The target was a Dabb family protein from Actinomycetospora, or possibly one domain of it. The site on it brought together a helical surface, a stretch of strand with backbone groups available for hydrogen bonding, and nearby loops.

Target sequence: MSVTHVVTFTWVEGTTPETVENIRARLQGWIDRGEGLDGLTAWHGGSDLGLAAGNAAFGVSATCVDRAAYVRYRDHPEHRAIISEHIAPHIATRSAVQFEHAS

The binder was a nanobody of 118 residues, numbered here sequentially along the chain rather than by an antibody scheme.

Starting nanobody: QVQLQESGGGLVQAGGSLRLSCAASGYDFFLNEMGWYRQAPGKEREFVAAILVHGSTKYADSVKGRFTISRDNAKNTVYLQMNSLKPEDTAVYYCAATENSGRPPEYWGQGTQVTVSS

Predicted structure:
């Protein structure tokens, strides 16, 4: 069974669009290099489109072939470095879910 | 899974100070909201302090101005500096964590005893 991880963030007041774009680009760059991400089959991240009131500000979706692949993605050193150095200081709220599904 | 271990409890005279530590292990410590709760004998566990992912803090009214929560993400550690301790602060202090904003704590430590003598 595949595992999909979805996470959303809202940003602390004063977070600039430039900061958010830097975060997106760092995550995408890491994904594009792909080292140590065996079993990651889809990744998408970006800012909310504003199509409904009350939405979070940013989302990431990652699909993995199994739970072990998700754990490798989650615990990847570059992932953790991007989060700790560039994302965490700006997070006002975070909500996440992981669910199983057919491929 | 986040695993939490408290230390630094003990016996102290009223007006004294203690610093509690909570060592976290597992994944993504820096994405967790961290907090301290306490439970006195015969009472329900109550909120003491929390530190959010971006570093802002919240305190129970009974401890404001006396207690300070902080975190060191490099060491995966949360601290509770307790000053001007009162006998009513006597309790088992628990470190707690949640990955999701606004949710009750999902992970708990084993607790450390703080006893404040009059």

All structures and binding effects described here were computed, and none was measured.

In the starting model, the nanobody's CDR1 faced the target's R74, R80, I83, S84 and R94, with its D28 forming a salt bridge to R80. CDR2 met the target's V12, A88 and I91, while CDR3 ran along the strand from T93 to A96. Each candidate was made from the baseline, the best design up to that point, and compared with it. Mutated residues always belong to the nanobody, and the residues they touch belong to the target.

## Candidate 1: H54→S

H54 in CDR2 rested against the target's V12 and hydrogen-bonded to the backbone of I91. With serine in its place, predicted affinity fell, and the baseline stayed. S54 only grazed V12, A88 and I91, and the hydrogen bond was gone. Serine is polar, but was probably too short to reach that backbone.

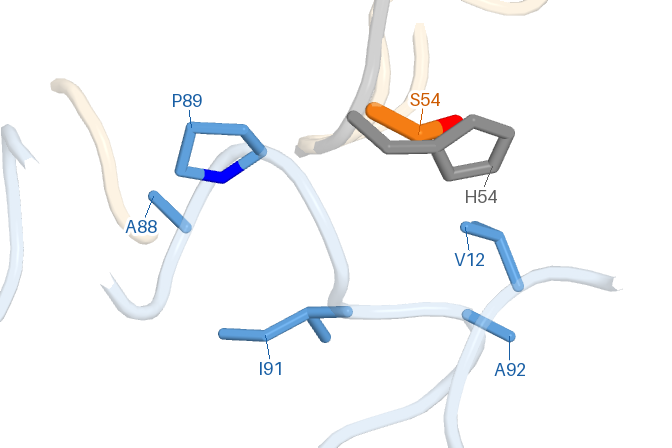
H54→S near the target's V12, A88 and I91, with the old side chain gray, the new one orange and target residues blue. Each close-up shows one of several predicted models, with close polar atoms joined by dashes; some don't hold up in repeat predictions, and the text doesn't count them.

## Candidate 2: S101→A

S101 in CDR3 lay against T93 and bonded to the backbone of R94 through both its own backbone and its hydroxyl. The alanine version was expected to be a much weaker binder, and no reliable binding pose emerged. Alanine differs only in lacking the hydroxyl, which suggested that this small group helped anchor the loop to the strand.

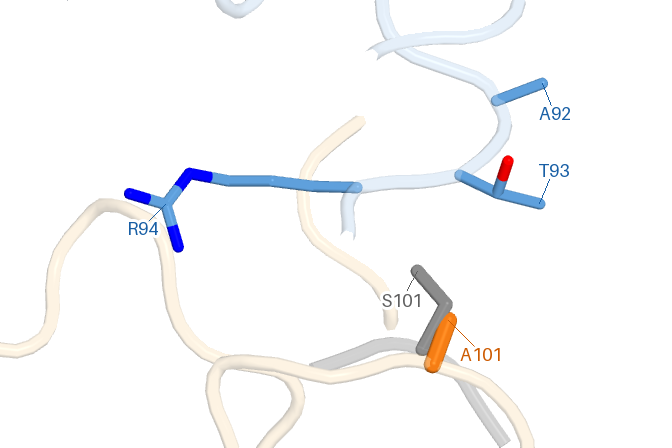
S101→A beside the target's A92, T93 and R94.

## Candidate 3: L31→I

L31 in CDR1 nestled against I83 and R94. Exchanging it for isoleucine was expected to hurt, and the complex could not be modelled with confidence. The two side chains are equally large and similarly hydrophobic, so shape was the likely cause: isoleucine branches closer to the backbone.

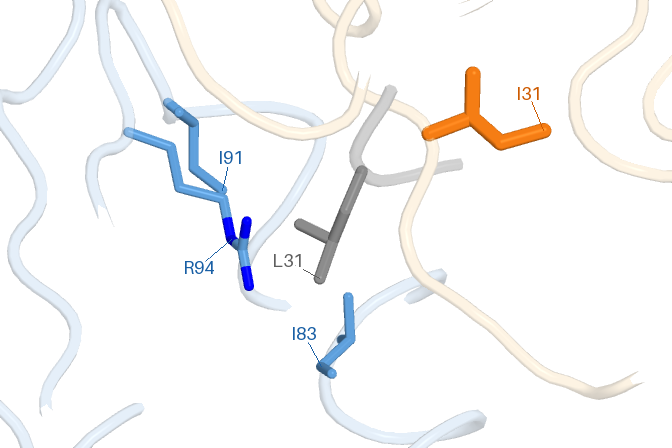
L31→I with the target's I83, I91 and R94.

## Candidate 4: F30→V

The ring of F30 in CDR1 leaned on the helix at I83 and S84. Valine was superior by the score, and this candidate became the baseline. V30 touched only S84, and the salt bridge from the nanobody's D28 to R80 disappeared. These losses did not explain the gain, though a smaller side chain may have let the loop settle more comfortably.

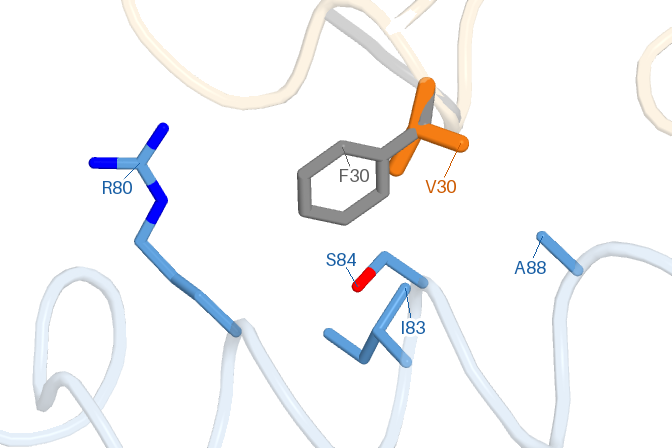
F30→V by the target's R80, I83, S84 and A88.

## Candidate 5: L31→V

Valine was tried next in place of L31, which still contacted I83 and R94. Predicted binding was far weaker, with no dependable pose. Valine shares isoleucine's early branch and is smaller as well, so both results pointed to a need for leucine's shape and reach.

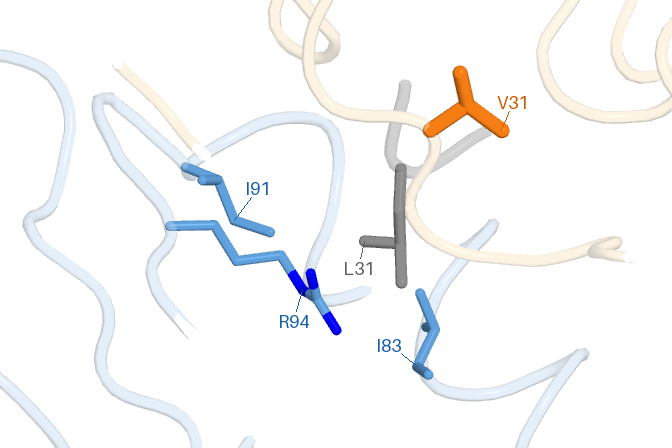
L31→V alongside the target's I83, I91 and R94.

## Candidate 6: H54→G

In the current baseline, H54 touched P89 as well as V12 and kept its bond to the I91 backbone. Removing the side chain lowered predicted affinity. G54 merely brushed A88, P89 and I91, and a new contact between the nanobody's Y27 and the target's D75 did not make up the difference. As with serine, the lost packing and hydrogen bond were the likely cost.

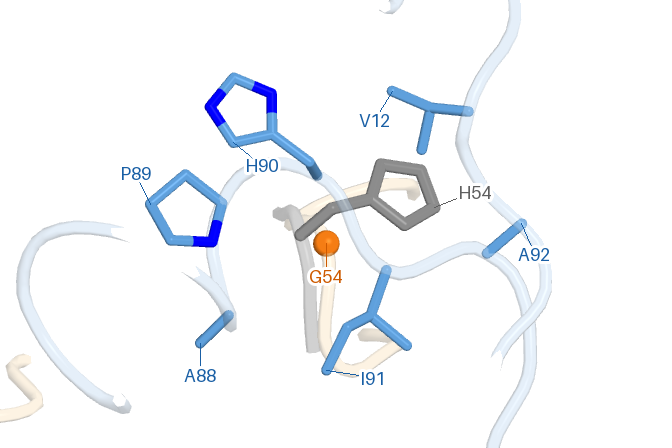
H54→G near the target's V12, A88, P89 and I91.

## Candidate 7: N100→M + S101→G

These CDR3 neighbors both held the strand, N100 by a hydrogen bond to the A96 backbone and S101 through T93 and R94. Together the mutations were expected to hurt badly, and no convincing pose was found. Neither replacement could supply the original side-chain hydrogen bond. Losing the serine hydroxyl might have been enough, as with alanine, so the effect of methionine remained unknown.

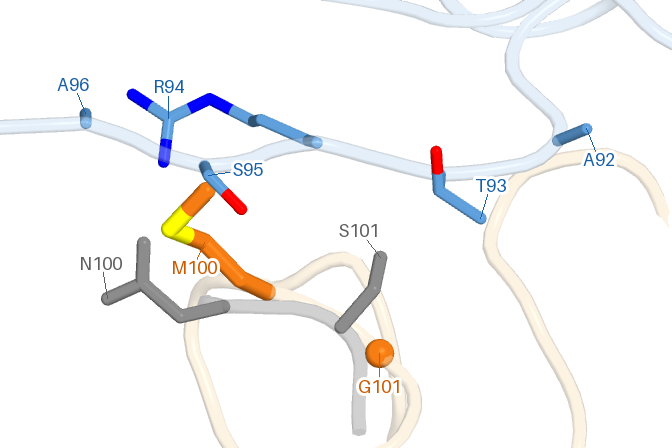
N100→M + S101→G laid onto the earlier design's pose, along the target's strand from A92 to A96.

## Candidate 8: H54→W

Tryptophan put a larger ring system where H54 met V12, P89 and the I91 backbone. This candidate was far inferior by the score and could not be placed reliably on the target. Tryptophan can donate a hydrogen bond, but was probably too bulky to do so in this space.

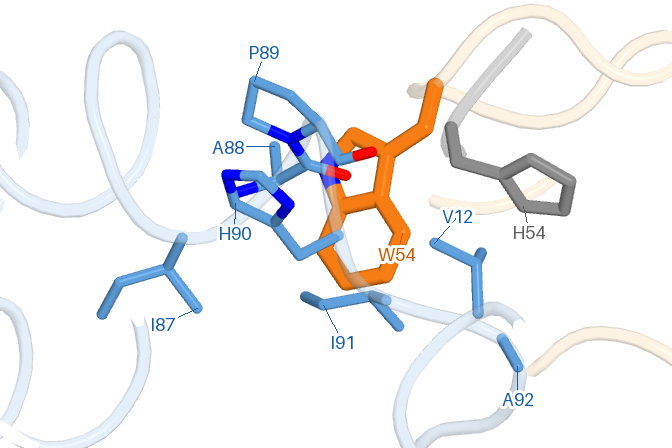
H54→W laid onto the earlier design's pose, among the target's V12, A88, P89 and I91.

## Candidate 9: H54→N

Asparagine offered an amide in place of the histidine ring that touched V12 and P89 and bonded to I91. Predicted affinity was essentially unchanged, so the baseline was kept. N54 preserved all those interactions, and the nanobody's Y27 picked up a contact with D75. The amide can place a donor at about the same reach as a histidine nitrogen, which likely explained why it served where smaller and larger residues had not.

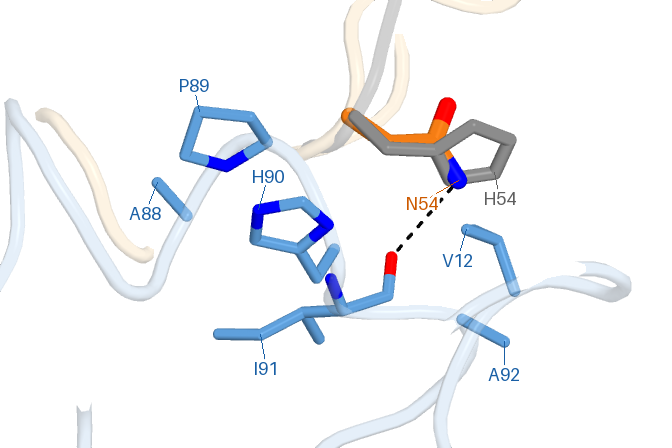
H54→N with the target's V12, P89 and I91.

## Candidate 10: Y27→F + N100→D

Y27 in CDR1 had been resting on R74, and N100 bonded to the backbone of A96. The double mutant was expected to be a far weaker binder, and its pose was uncertain. Aspartate cannot normally donate a hydrogen bond to a backbone carbonyl, which offered one explanation. However, phenylalanine also removed the tyrosine hydroxyl, and the two effects could not be separated.

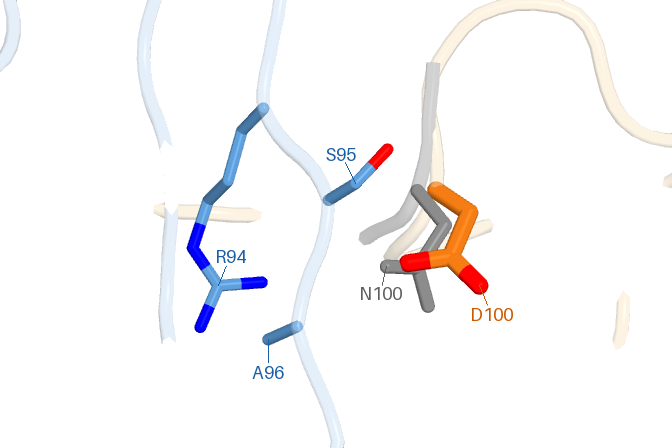
N100→D beside the target's R94, S95 and A96.

## Candidate 11: H54→W + E99→W

Tryptophans replaced both H54, at V12, P89 and I91, and the CDR3 residue E99, whose backbone bonded to R94. Predicted affinity fell steeply, and no trustworthy pose remained. H54→W had done the same alone, so this candidate revealed little about position 99.

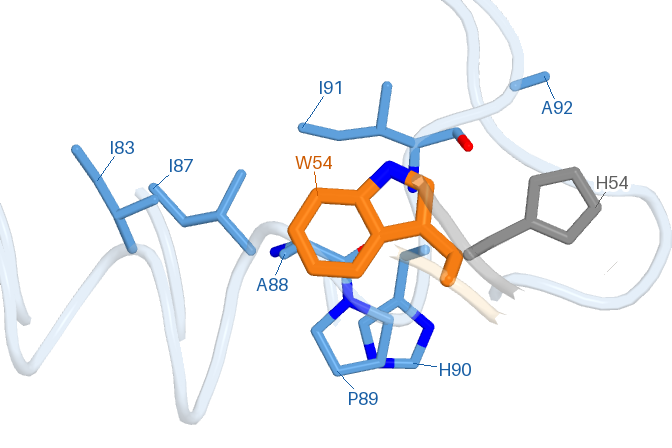
H54→W laid onto the earlier design's pose, near the target's A88, P89 and I91.

## Candidate 12: E99→Y

Here E99, with its backbone bond to R94, was changed alone. Tyrosine was level with the baseline by the score and was not carried forward. Y99 kept the backbone bond, added a side-chain hydrogen bond to R94 and lay against that arginine. The extra contacts brought no net benefit, perhaps because they only offset the loss of a negative charge near the arginine.

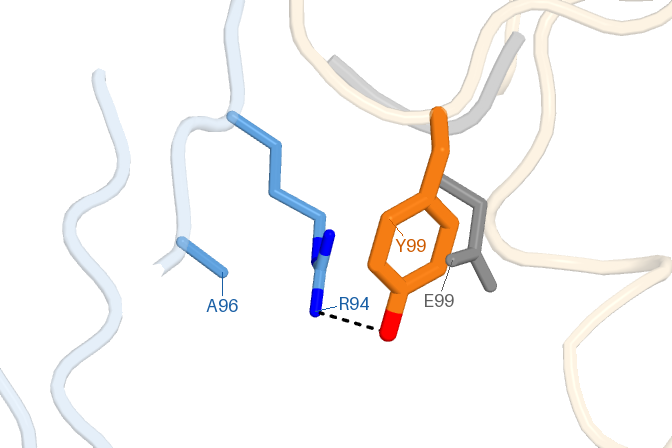
E99→Y next to the target's R94 and A96.

## Candidate 13: V53→I

V53 in CDR2 sat on the hydrophobic patch formed by A88 and I91. Predicted affinity rose with isoleucine, making this the new baseline. I53 retained both contacts and also reached R94. Its extra carbon probably filled space beside the arginine while preserving valine's branched shape.

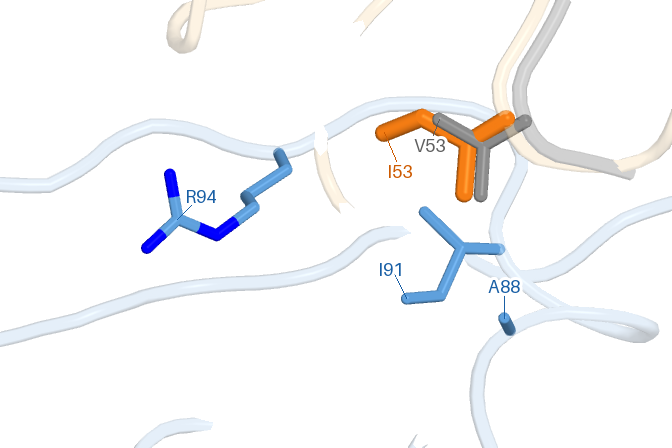
V53→I against the target's A88, I91 and R94.

## Candidate 14: S101→N

Asparagine brought a larger polar group to the place where S101 touched T93 and bonded to the R94 backbone. Predicted binding was weaker. N101 kept the same interactions, so the contacts alone did not account for the decline. A polar side chain seemed to preserve the pose where alanine had not, but the amide may have fitted less easily than a hydroxyl.

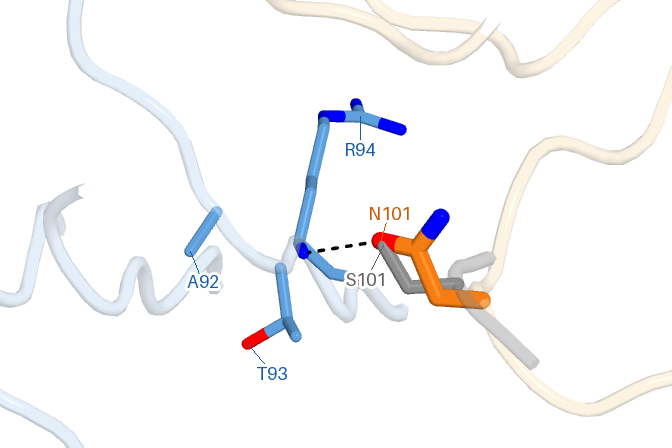
S101→N at the target's A92, T93 and R94.

## Candidate 15: I53→P

The recently introduced I53 spanned A88, I91 and R94. Proline there was expected to hurt, and isoleucine stayed. P53 made only glancing contact with A88. Its ring folds back onto the backbone, so it probably could not extend across the patch, and it may also have distorted the loop.

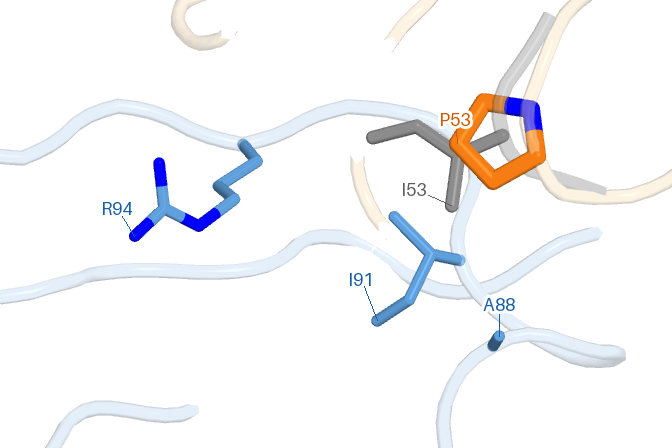
I53→P facing the target's A88, I91 and R94.

## Candidate 16: H54→N + E106→D

This pair replaced H54, still engaged with V12, P89 and I91, and shortened E106, a CDR3 residue with no lasting target contact. It was expected to be a stronger binder and became the baseline. N54 kept histidine's interactions, while D106 made no persistent contact. Elsewhere, the nanobody's V30 gained a contact with I83, and its N100 one with S95, suggesting a subtle resettling. H54→N had been neutral on an earlier baseline and E106→D was never tested alone, so neither could be given the credit.

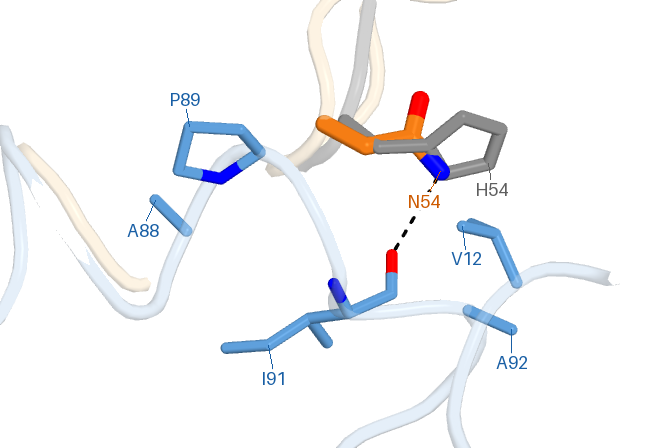
H54→N beside the target's V12, P89 and I91.

## Candidate 17: E99→W

Tryptophan was now tried by itself at E99, which bonded to R94 through its backbone. The candidate was inferior by the score and was set aside. W99 kept that bond and rested on R94, but lacked the side-chain hydrogen bond tyrosine had made. It may have given up glutamate's charge without enough compensation.

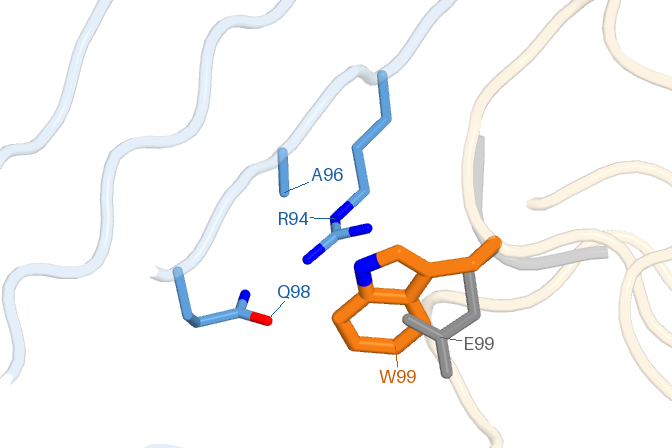
E99→W near the target's R94, A96 and Q98.

## What the predictions favored

The best design overall was candidate 16, carrying F30→V + V53→I + H54→N + E106→D. Its predicted binding was far stronger than the starting nanobody's, although the modelled interface was only moderately confident.

Final nanobody: QVQLQESGGGLVQAGGSLRLSCAASGYDFVLNEMGWYRQAPGKEREFVAAILINGSTKYADSVKGRFTISRDNAKNTVYLQMNSLKPEDTAVYYCAATENSGRPPDYWGQGTQVTVSS

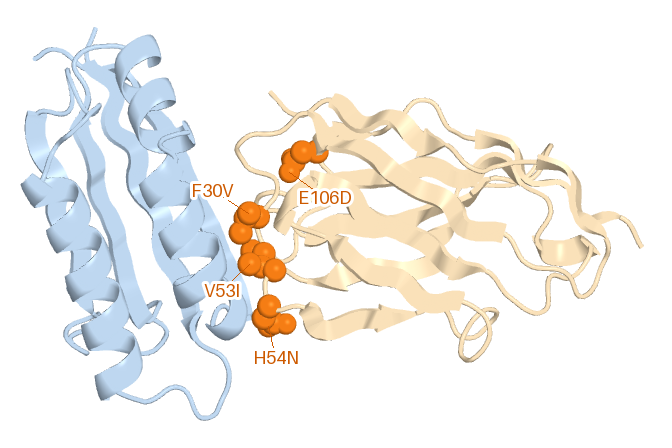
The whole final complex, with the target pale blue, the nanobody pale orange and the side chains that differ from the start as orange spheres.

The predictions favored hydrophobic side chains of particular shapes: leucine at nanobody position 31 against the target's I83 and R94, isoleucine at 53 across A88, I91 and R94, and valine over phenylalanine at 30 beside the helix. At the edge, the nanobody's Y27 met D75 and, like its framework residue N76, hydrogen-bonded to R80, though the value of these contacts was not isolated.

They also favored polar groups sized to reach the target's backbone: asparagine or histidine at 54 for I91, and serine at 101 for R94. Asparagine at 100, bonded to A96, looked worth keeping, although it was only ever changed alongside another residue. Position 99 bonded through its backbone and accepted glutamate or tyrosine about equally.

The changes to avoid, by these predictions, were early branching at 31, proline at 53, very small or bulky residues at 54, tryptophan at 99 and loss of the hydroxyl at 101.